# Mutating a minibinder against a sodium-type flagellar motor component

The target is a sodium-type flagellar motor component from Thermodesulfobacteriota, possibly a single domain of it. All structures and binding effects here are model predictions, and experiments could show something different.

Target sequence: MLNYLDKNDWETGLNYLFKSAEGGYELAYGDIGTILFLYKEDISSAEEWFEKAEDADCFLAPSAYYYGLLLGNEKGDTVKSLKYFRKSAEEGFELAYGELGFLLYLEKIDIDEAEEWFEKADAADCLEAPHAYEYGNLLIKERGDIEKGNFYLKKAENDGY

Starting binder: PSPRTRFELPASALPSLYVGLVLEGVIPPVTDEEKEEFLREAERRGITRLDEFVEAFIEFVKRIKGQ

In silico complex, binder last:
């Protein structure tokens, strides 16, 4: 009984992170938010912990990525979502590359920069189907590169997009 | 047999996990240098499960401290 509760229960693991945060380890705030977002799908609690990480200025790149997802997907705050995807991507978290390129292109903020981030995402094998679709569109519509653009459109189609 | 559903932390959370496990007395504290060595090893091995982390850490401590 005690072994299964202590070994591999997400609530047990989360409790160790809570203990870490209570002990003053502020980098645990974003980790807690991430677990609540991913496993419990408790958006309100996850947001509270991400806000603690923001107030402490203690975000690691992966936690910033997940906060960016929460902000965009659950809160509709595209401006702040972009901020956190940029923070994550600039710190080298590869999953954020495609998300950053995607928002920069769709919002027409910086087409040149969007292309760079899409290329980084592809090089990292982290270019998801929606990102590949928009990268293909960017290449055709903004660069006139029909052959390369169609390659990425087909890549997205092959992934069921 | 029960399902093998496992809690999997993002690799970036391993330092936070270490701190919590030490504070709860599940694992002993080590020096900062020893901690960083273990965390690099855990990352290279792709350790993201709680039971895996604790087991690997205990083995590490036995190796470096002869326990």
């Amino acid at each position: 009984m005690l072994n299964y509760l202590d070994k591999n229960d997400w609530e047990t693991g989360l409790n160790y992170l809570f203990k870490s945060a209570e002990g003053g380890y502020e980098l645990a705030y974003g980790d807690i938010g991430t677990i609540l977002f991913l496993y419990k799908e408790d958006i309100s609690s996850a947001e509270e912990w991400f806000e603690k990480a923001e107030d402490a200025d203690c975000f690691l790149a992966p936690s910033a990525y997940y906060y960016g997802l929460l902000l965009g997907n659950e809160k509709g705050d595209t401006v702040k979502s972009l901020k956190y995807f940029r923070k994550s991507a600039e710190e080298g978290f590869e999953l954020a590359y495609g998300e950053l390129g995607f928002l920069l292109y769709l919002e027409k903020i910086d087409i040149d920069e969007a292309e760079e981030w899409f290329e980084k995402a592809d090089a990292a094998d982290c270019l998801e189907a929606p990102h590949a679709y928009e990268y293909g569109n960017l290449l055709i519509k903004e660069r006139g590169d029909i052959e390369k653009g169609n390659f990425y459109l087909k890549k997205a189609e092959n992934d069921g997009y | 047999p029960s399902p093998r559903t496992r809690f999997e932390l993002p690799a970036s959370a391993l330092p936070s996990l270490y701190v919590g496990l030490v504070l709860e007395g599940v694992i002993p504290p080590v020096t900062d240098e020893e901690k960083e060595e273990f965390l690099r090893e855990a990352e290279r091995r792709g350790i993201t499960r709680l039971d895996e982390f604790v087991e690997a850490f205990i083995e590490f401590v036995k190796r470096i401290k002869g326990q």

The site is largely helical, mixing hydrophobic target residues (Trp10, Tyr16, Ile35, Tyr39) with polar ones (Asn8, Lys19, Ser20, Asp31). The 67-residue binder meets it mainly through helix 1, with further contacts from the following loop and helix 3.

## Round 1: R49M

R49M leaves predicted binding about the same. Binder loop residue Arg49 only grazes the target's Asn8, while methionine rests against it. Binder Asp51 also gains hydrogen bonds to Asn8, but the added contacts bring no clear benefit, and arginine stays.

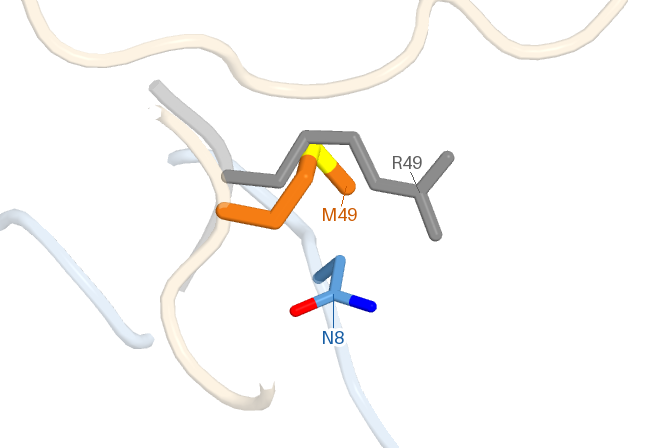
R49M near target Asn8, with the old side chain gray, the new one orange and target residues blue. Throughout, dashed lines are the polar contacts of just the one model drawn; the text follows the consensus of the predictions, so the two can differ.

## Round 2: S16H

With S16H, the modelled interaction gets much weaker. Binder Ser16, in helix 1, lies against the target's Tyr25 and Ala28 and hydrogen-bonds to Asp31 and, through its backbone, Ser20. The histidine variant has no reliable placement, suggesting that a ring cannot fit here.

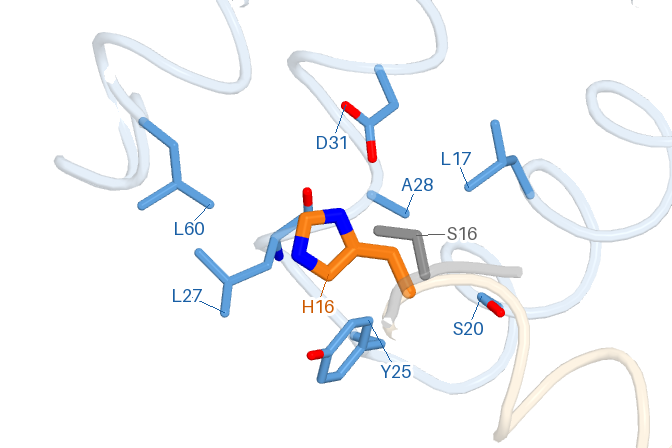
S16H among target Ser20, Tyr25, Ala28 and Asp31.

## Round 3: S2R and S16G

Together, S2R and S16G give a predicted gain, and both are carried forward. Binder loop position 2 has no steady target contact before or after. Gly16 gives up serine's side-chain contacts but keeps the backbone hydrogen bond to target Ser20, while binder Ser12 now hydrogen-bonds to target Asp31 and touches Leu60. Glycine may let the helix sit closer, though neither mutation can be credited alone.

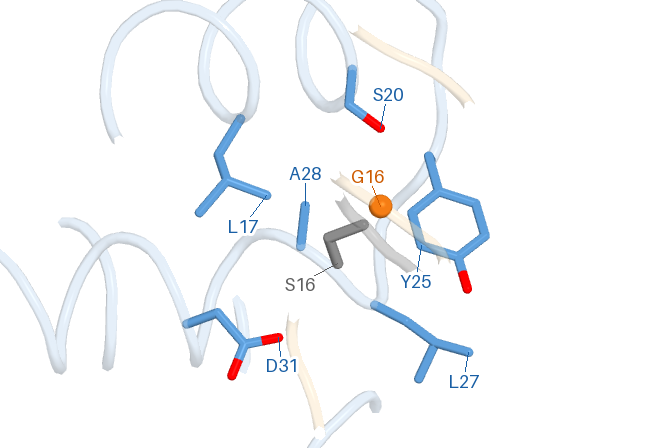
S16G with target Ser20, Tyr25, Ala28 and Asp31.

## Round 4: L23G

L23G is predicted to bind far worse than the best design so far. Binder Leu23, in helix 1, only brushes the target's Lys19, Ser20 and Gly23, yet the glycine variant cannot be placed confidently. Such light contacts hardly explain the loss; glycine's flexibility may destabilize the helix.

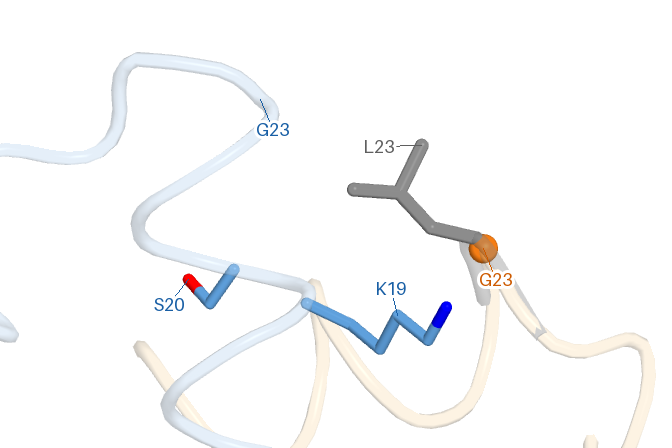
L23G beside target Lys19, Ser20 and Gly23.

## Round 5: F7N and L50Y

F7N with L50Y causes a large predicted loss. Binder Phe7, in helix 1, contacts the target's Asn8, Asp9, Trp10, Ile35 and Tyr39, while Leu50, in helix 3, lies against Thr12 and Tyr16. No dependable arrangement emerges for the variant. Lost hydrophobic surface at 7, crowding at 50, or both could be responsible.

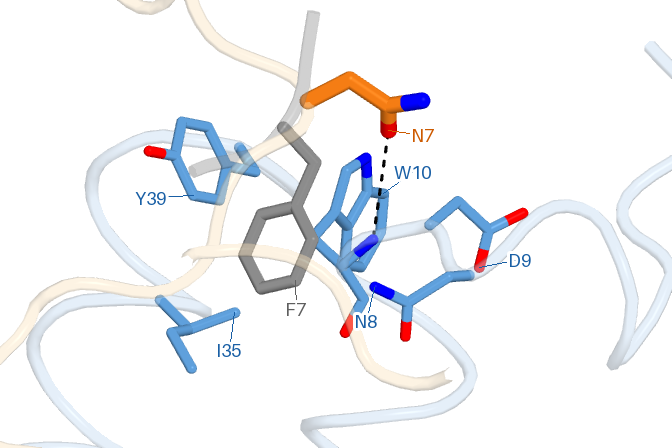
F7N with target Asn8, Asp9, Trp10, Ile35 and Tyr39.

## Round 6: F7Q

The modelled interface deteriorates sharply with F7Q. Of the binder phenylalanine's partners, glutamine keeps only target Asn8, and the backbone hydrogen bond to that residue disappears. A polar amide is probably a poor substitute for a ring covering Trp10, Ile35 and Tyr39.

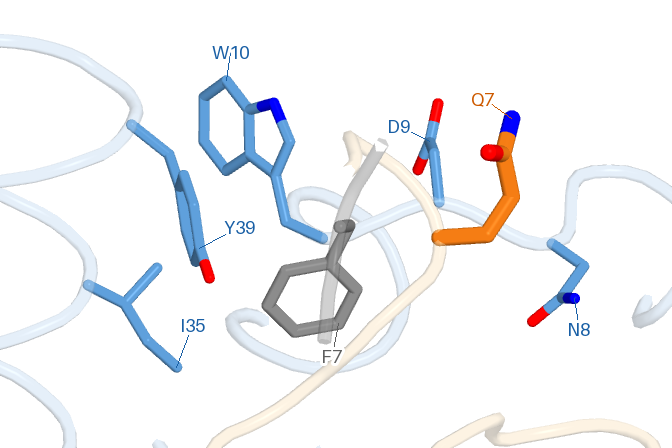
F7Q facing target Asn8, Trp10, Ile35 and Tyr39.

## Round 7: F7T and G16L

Combining F7T and G16L is expected to reduce affinity greatly. The model finds no convincing position for this binder. Threonine removes the ring that covers target Trp10 and Ile35, and leucine adds bulk where Gly16 approaches target Ser20. Both suspicions fit earlier rounds, but their effects cannot be separated.

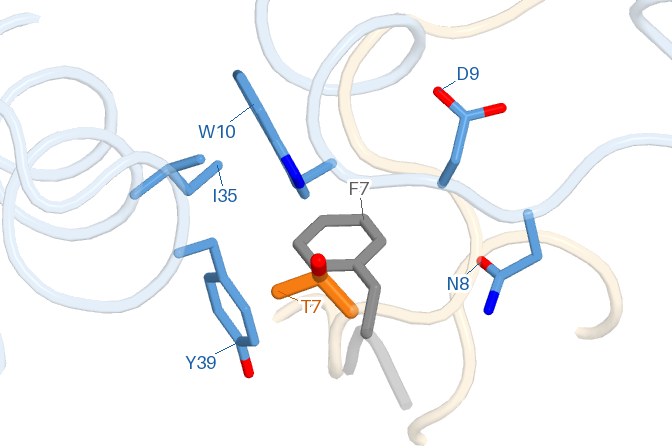
F7T, laid onto the earlier design's pose, near target Trp10, Ile35 and Tyr39.

## Round 8: V54W

V54W makes the modelled interaction much weaker. Binder Val54, in helix 3, has no steady target contact at this stage, and the tryptophan variant's placement is uncertain. The large indole may crowd the nearby target surface or disturb the binder's own fold.

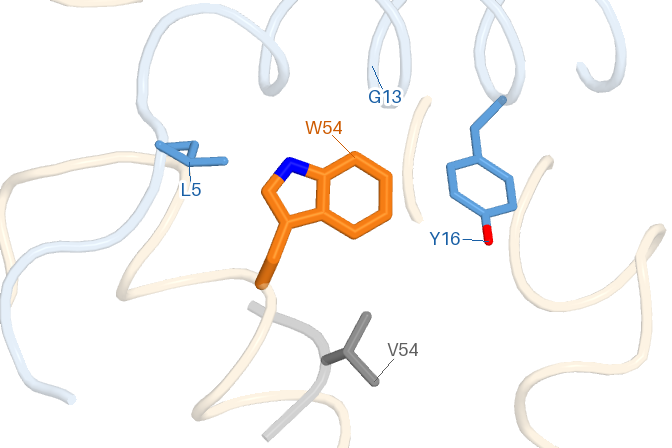
V54W near target Leu5, Gly13 and Tyr16.

## Round 9: V26Y

A large predicted loss follows V26Y. Binder Val26, in the loop after helix 1, touches the target's Tyr4 and Tyr16; tyrosine keeps Tyr16 and trades Tyr4 for Leu5. This modest exchange does not explain so large an effect.

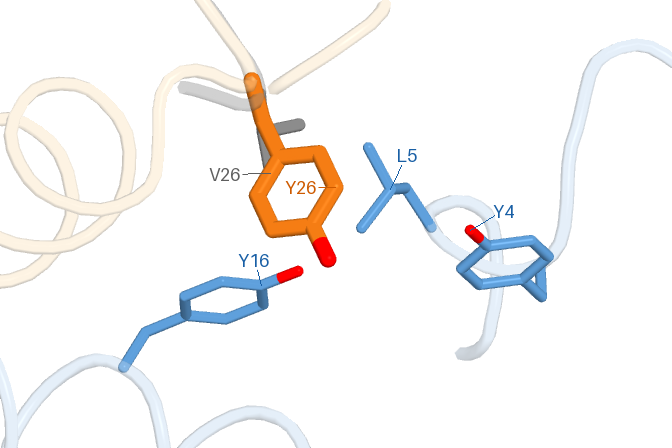
V26Y with target Tyr4, Leu5 and Tyr16.

## Round 10: A13F

The modelled interface improves with A13F, which joins the best design so far. In helix 1, binder Ala13 touches the target's Leu17 and Asp31; phenylalanine leaves Leu17 and spans Asp31, Thr34 and Ile35, plausibly burying more nonpolar surface. The binder also shifts. Its Leu9 reaches target Tyr39, Arg49 reaches Asp9 and Leu50 reaches Trp10, while Phe7 loses Asn8 and Asp9.

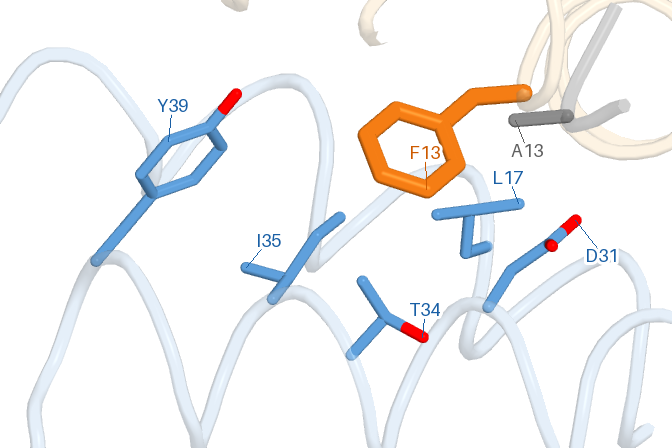
A13F with target Leu17, Asp31, Thr34 and Ile35.

## Round 11: T5D

T5D is predicted to bind much worse. Neither residue at this helix 1 position contacts the target steadily, but the binder moves, and its Leu9, Arg49 and Leu50 lose the contacts they just gained. Repulsion between the new carboxylate and the target's Asp6 and Asp9 is one possible cause.

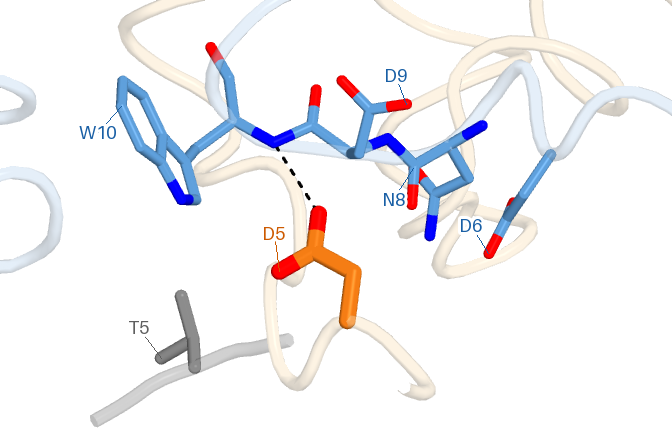
T5D, with the old binder laid onto the new pose, near target Asp6, Asn8, Asp9 and Trp10.

## Round 12: V19Q

V19Q is expected to reduce affinity. Binder Val19, in helix 1, sits against the target's Ser20 and Tyr25, whereas glutamine retains only Tyr25. A compact, nonpolar side chain seems to fill this spot better than a flexible, polar one.

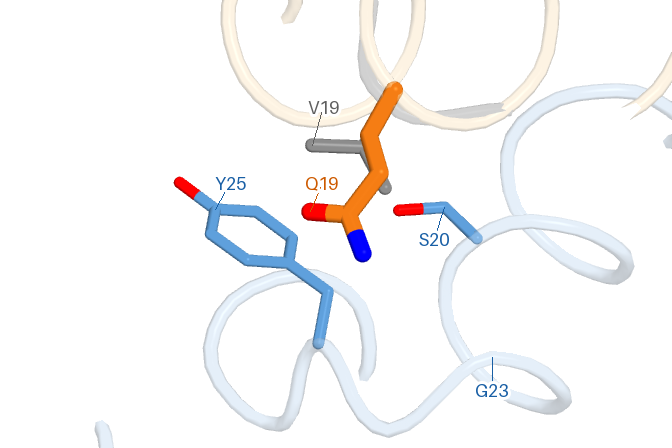
V19Q beside target Ser20, Gly23 and Tyr25.

## Round 13: L9Q

With L9Q, the modelled interaction gets weaker. Binder Leu9, in helix 1, nestles among the target's Leu38, Tyr39 and Tyr66. Glutamine holds none of these contacts, and the binder shifts. This hydrophobic patch probably offers too little compensation for stripping water from an amide.

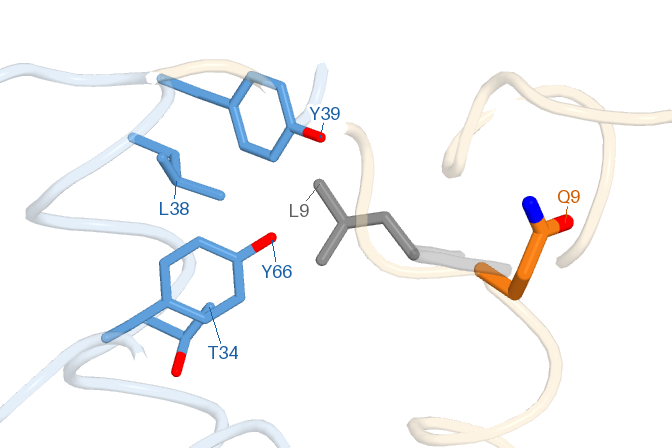
L9Q with target Leu38, Tyr39 and Tyr66.

## Round 14: P10L

P10L brings a predicted gain and is kept. Neither residue contacts the target steadily, so the effect appears indirect: replacing proline may let helix 1 adopt a more regular shape. Binder Arg2 now touches target Asp125, Arg4 forms a salt bridge with Glu94, and Thr5 meets Leu95. In exchange, binder Leu9 loses target Tyr39, and Asp51 loses Trp10.

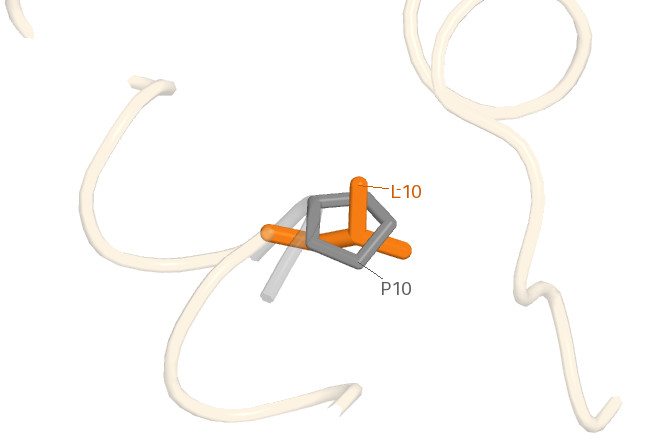
P10L, with no target residue close enough to be drawn.

## Round 15: R44E

Predicted binding is essentially unchanged by R44E, and arginine stays. Binder position 44, in helix 2, has no steady target contact with either residue, which probably explains why reversing its charge matters so little.

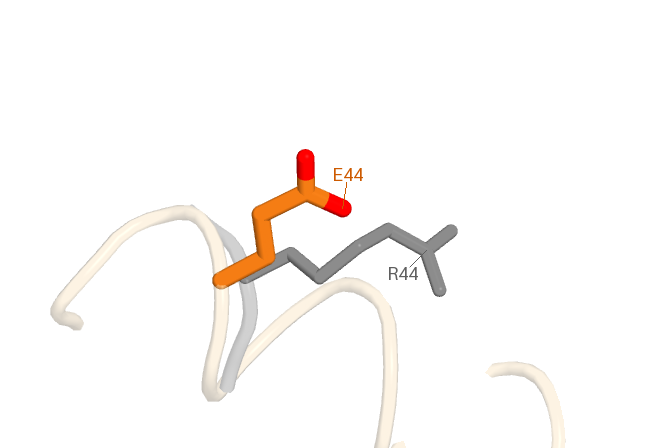
R44E, with no target residue within drawing range.

## Round 16: S12T

S12T produces a predicted loss. Both residues touch the target's Pro62 from helix 1, but with threonine, binder Arg4 loses its salt bridge to target Glu94, Glu8 loses Phe93, and Pro15 loses Tyr25. The extra methyl group may nudge the helix out of place.

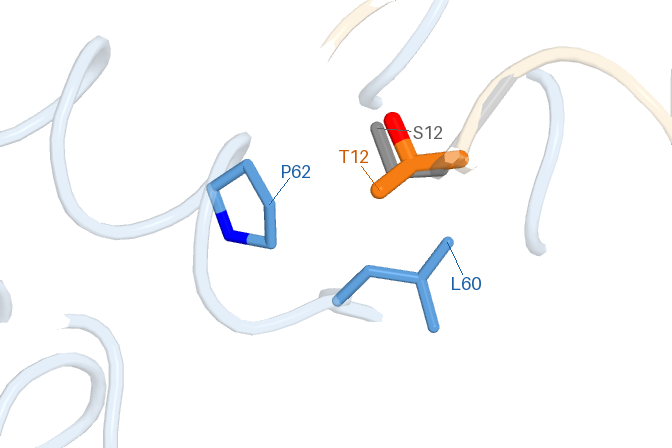
S12T next to target Leu60 and Pro62.

## The final design

The best design overall carries S2R, P10L, A13F and S16G. It is predicted to bind far better than the starting design, and its interface is modelled with confidence.

Final binder: PRPRTRFELLASFLPGLYVGLVLEGVIPPVTDEEKEEFLREAERRGITRLDEFVEAFIEFVKRIKGQ

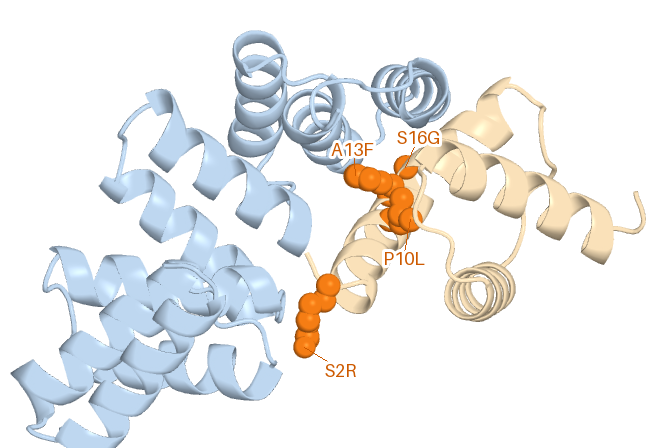
The final complex, with the target pale blue, the binder pale orange and side chains that differ from the start as orange spheres.

## What this target wants from a binder

The predictions favor an interface carried by helix 1, with nonpolar residues at key points: binder Phe13 over target Thr34 and Ile35, Leu9 against Tyr66, and Val19 against Ser20 and Tyr25. Between them, small residues appear best, with glycine at 16 and serine at 12. Leucine is preferred to proline at 10.

Charges pair up at the edges of the final model, although their individual contributions are untested. Binder Arg2 and Arg4 meet target Glu94, Arg2 also meets Asp125, Glu24 meets Lys19, and Arg49 meets Asp9. Binder Leu21, Val26 and Val54 surround target Tyr16, while Leu50 covers Trp10 and Ile35.

The predictions argue against polar replacements at binder positions 9 and 19, bulk at 16, large aromatics at 26 and 54, aspartate at 5, and glycine at 23. They also favor phenylalanine over polar residues at 7, though that evidence predates the binder's shift, and Phe7 makes no steady contact in the final model.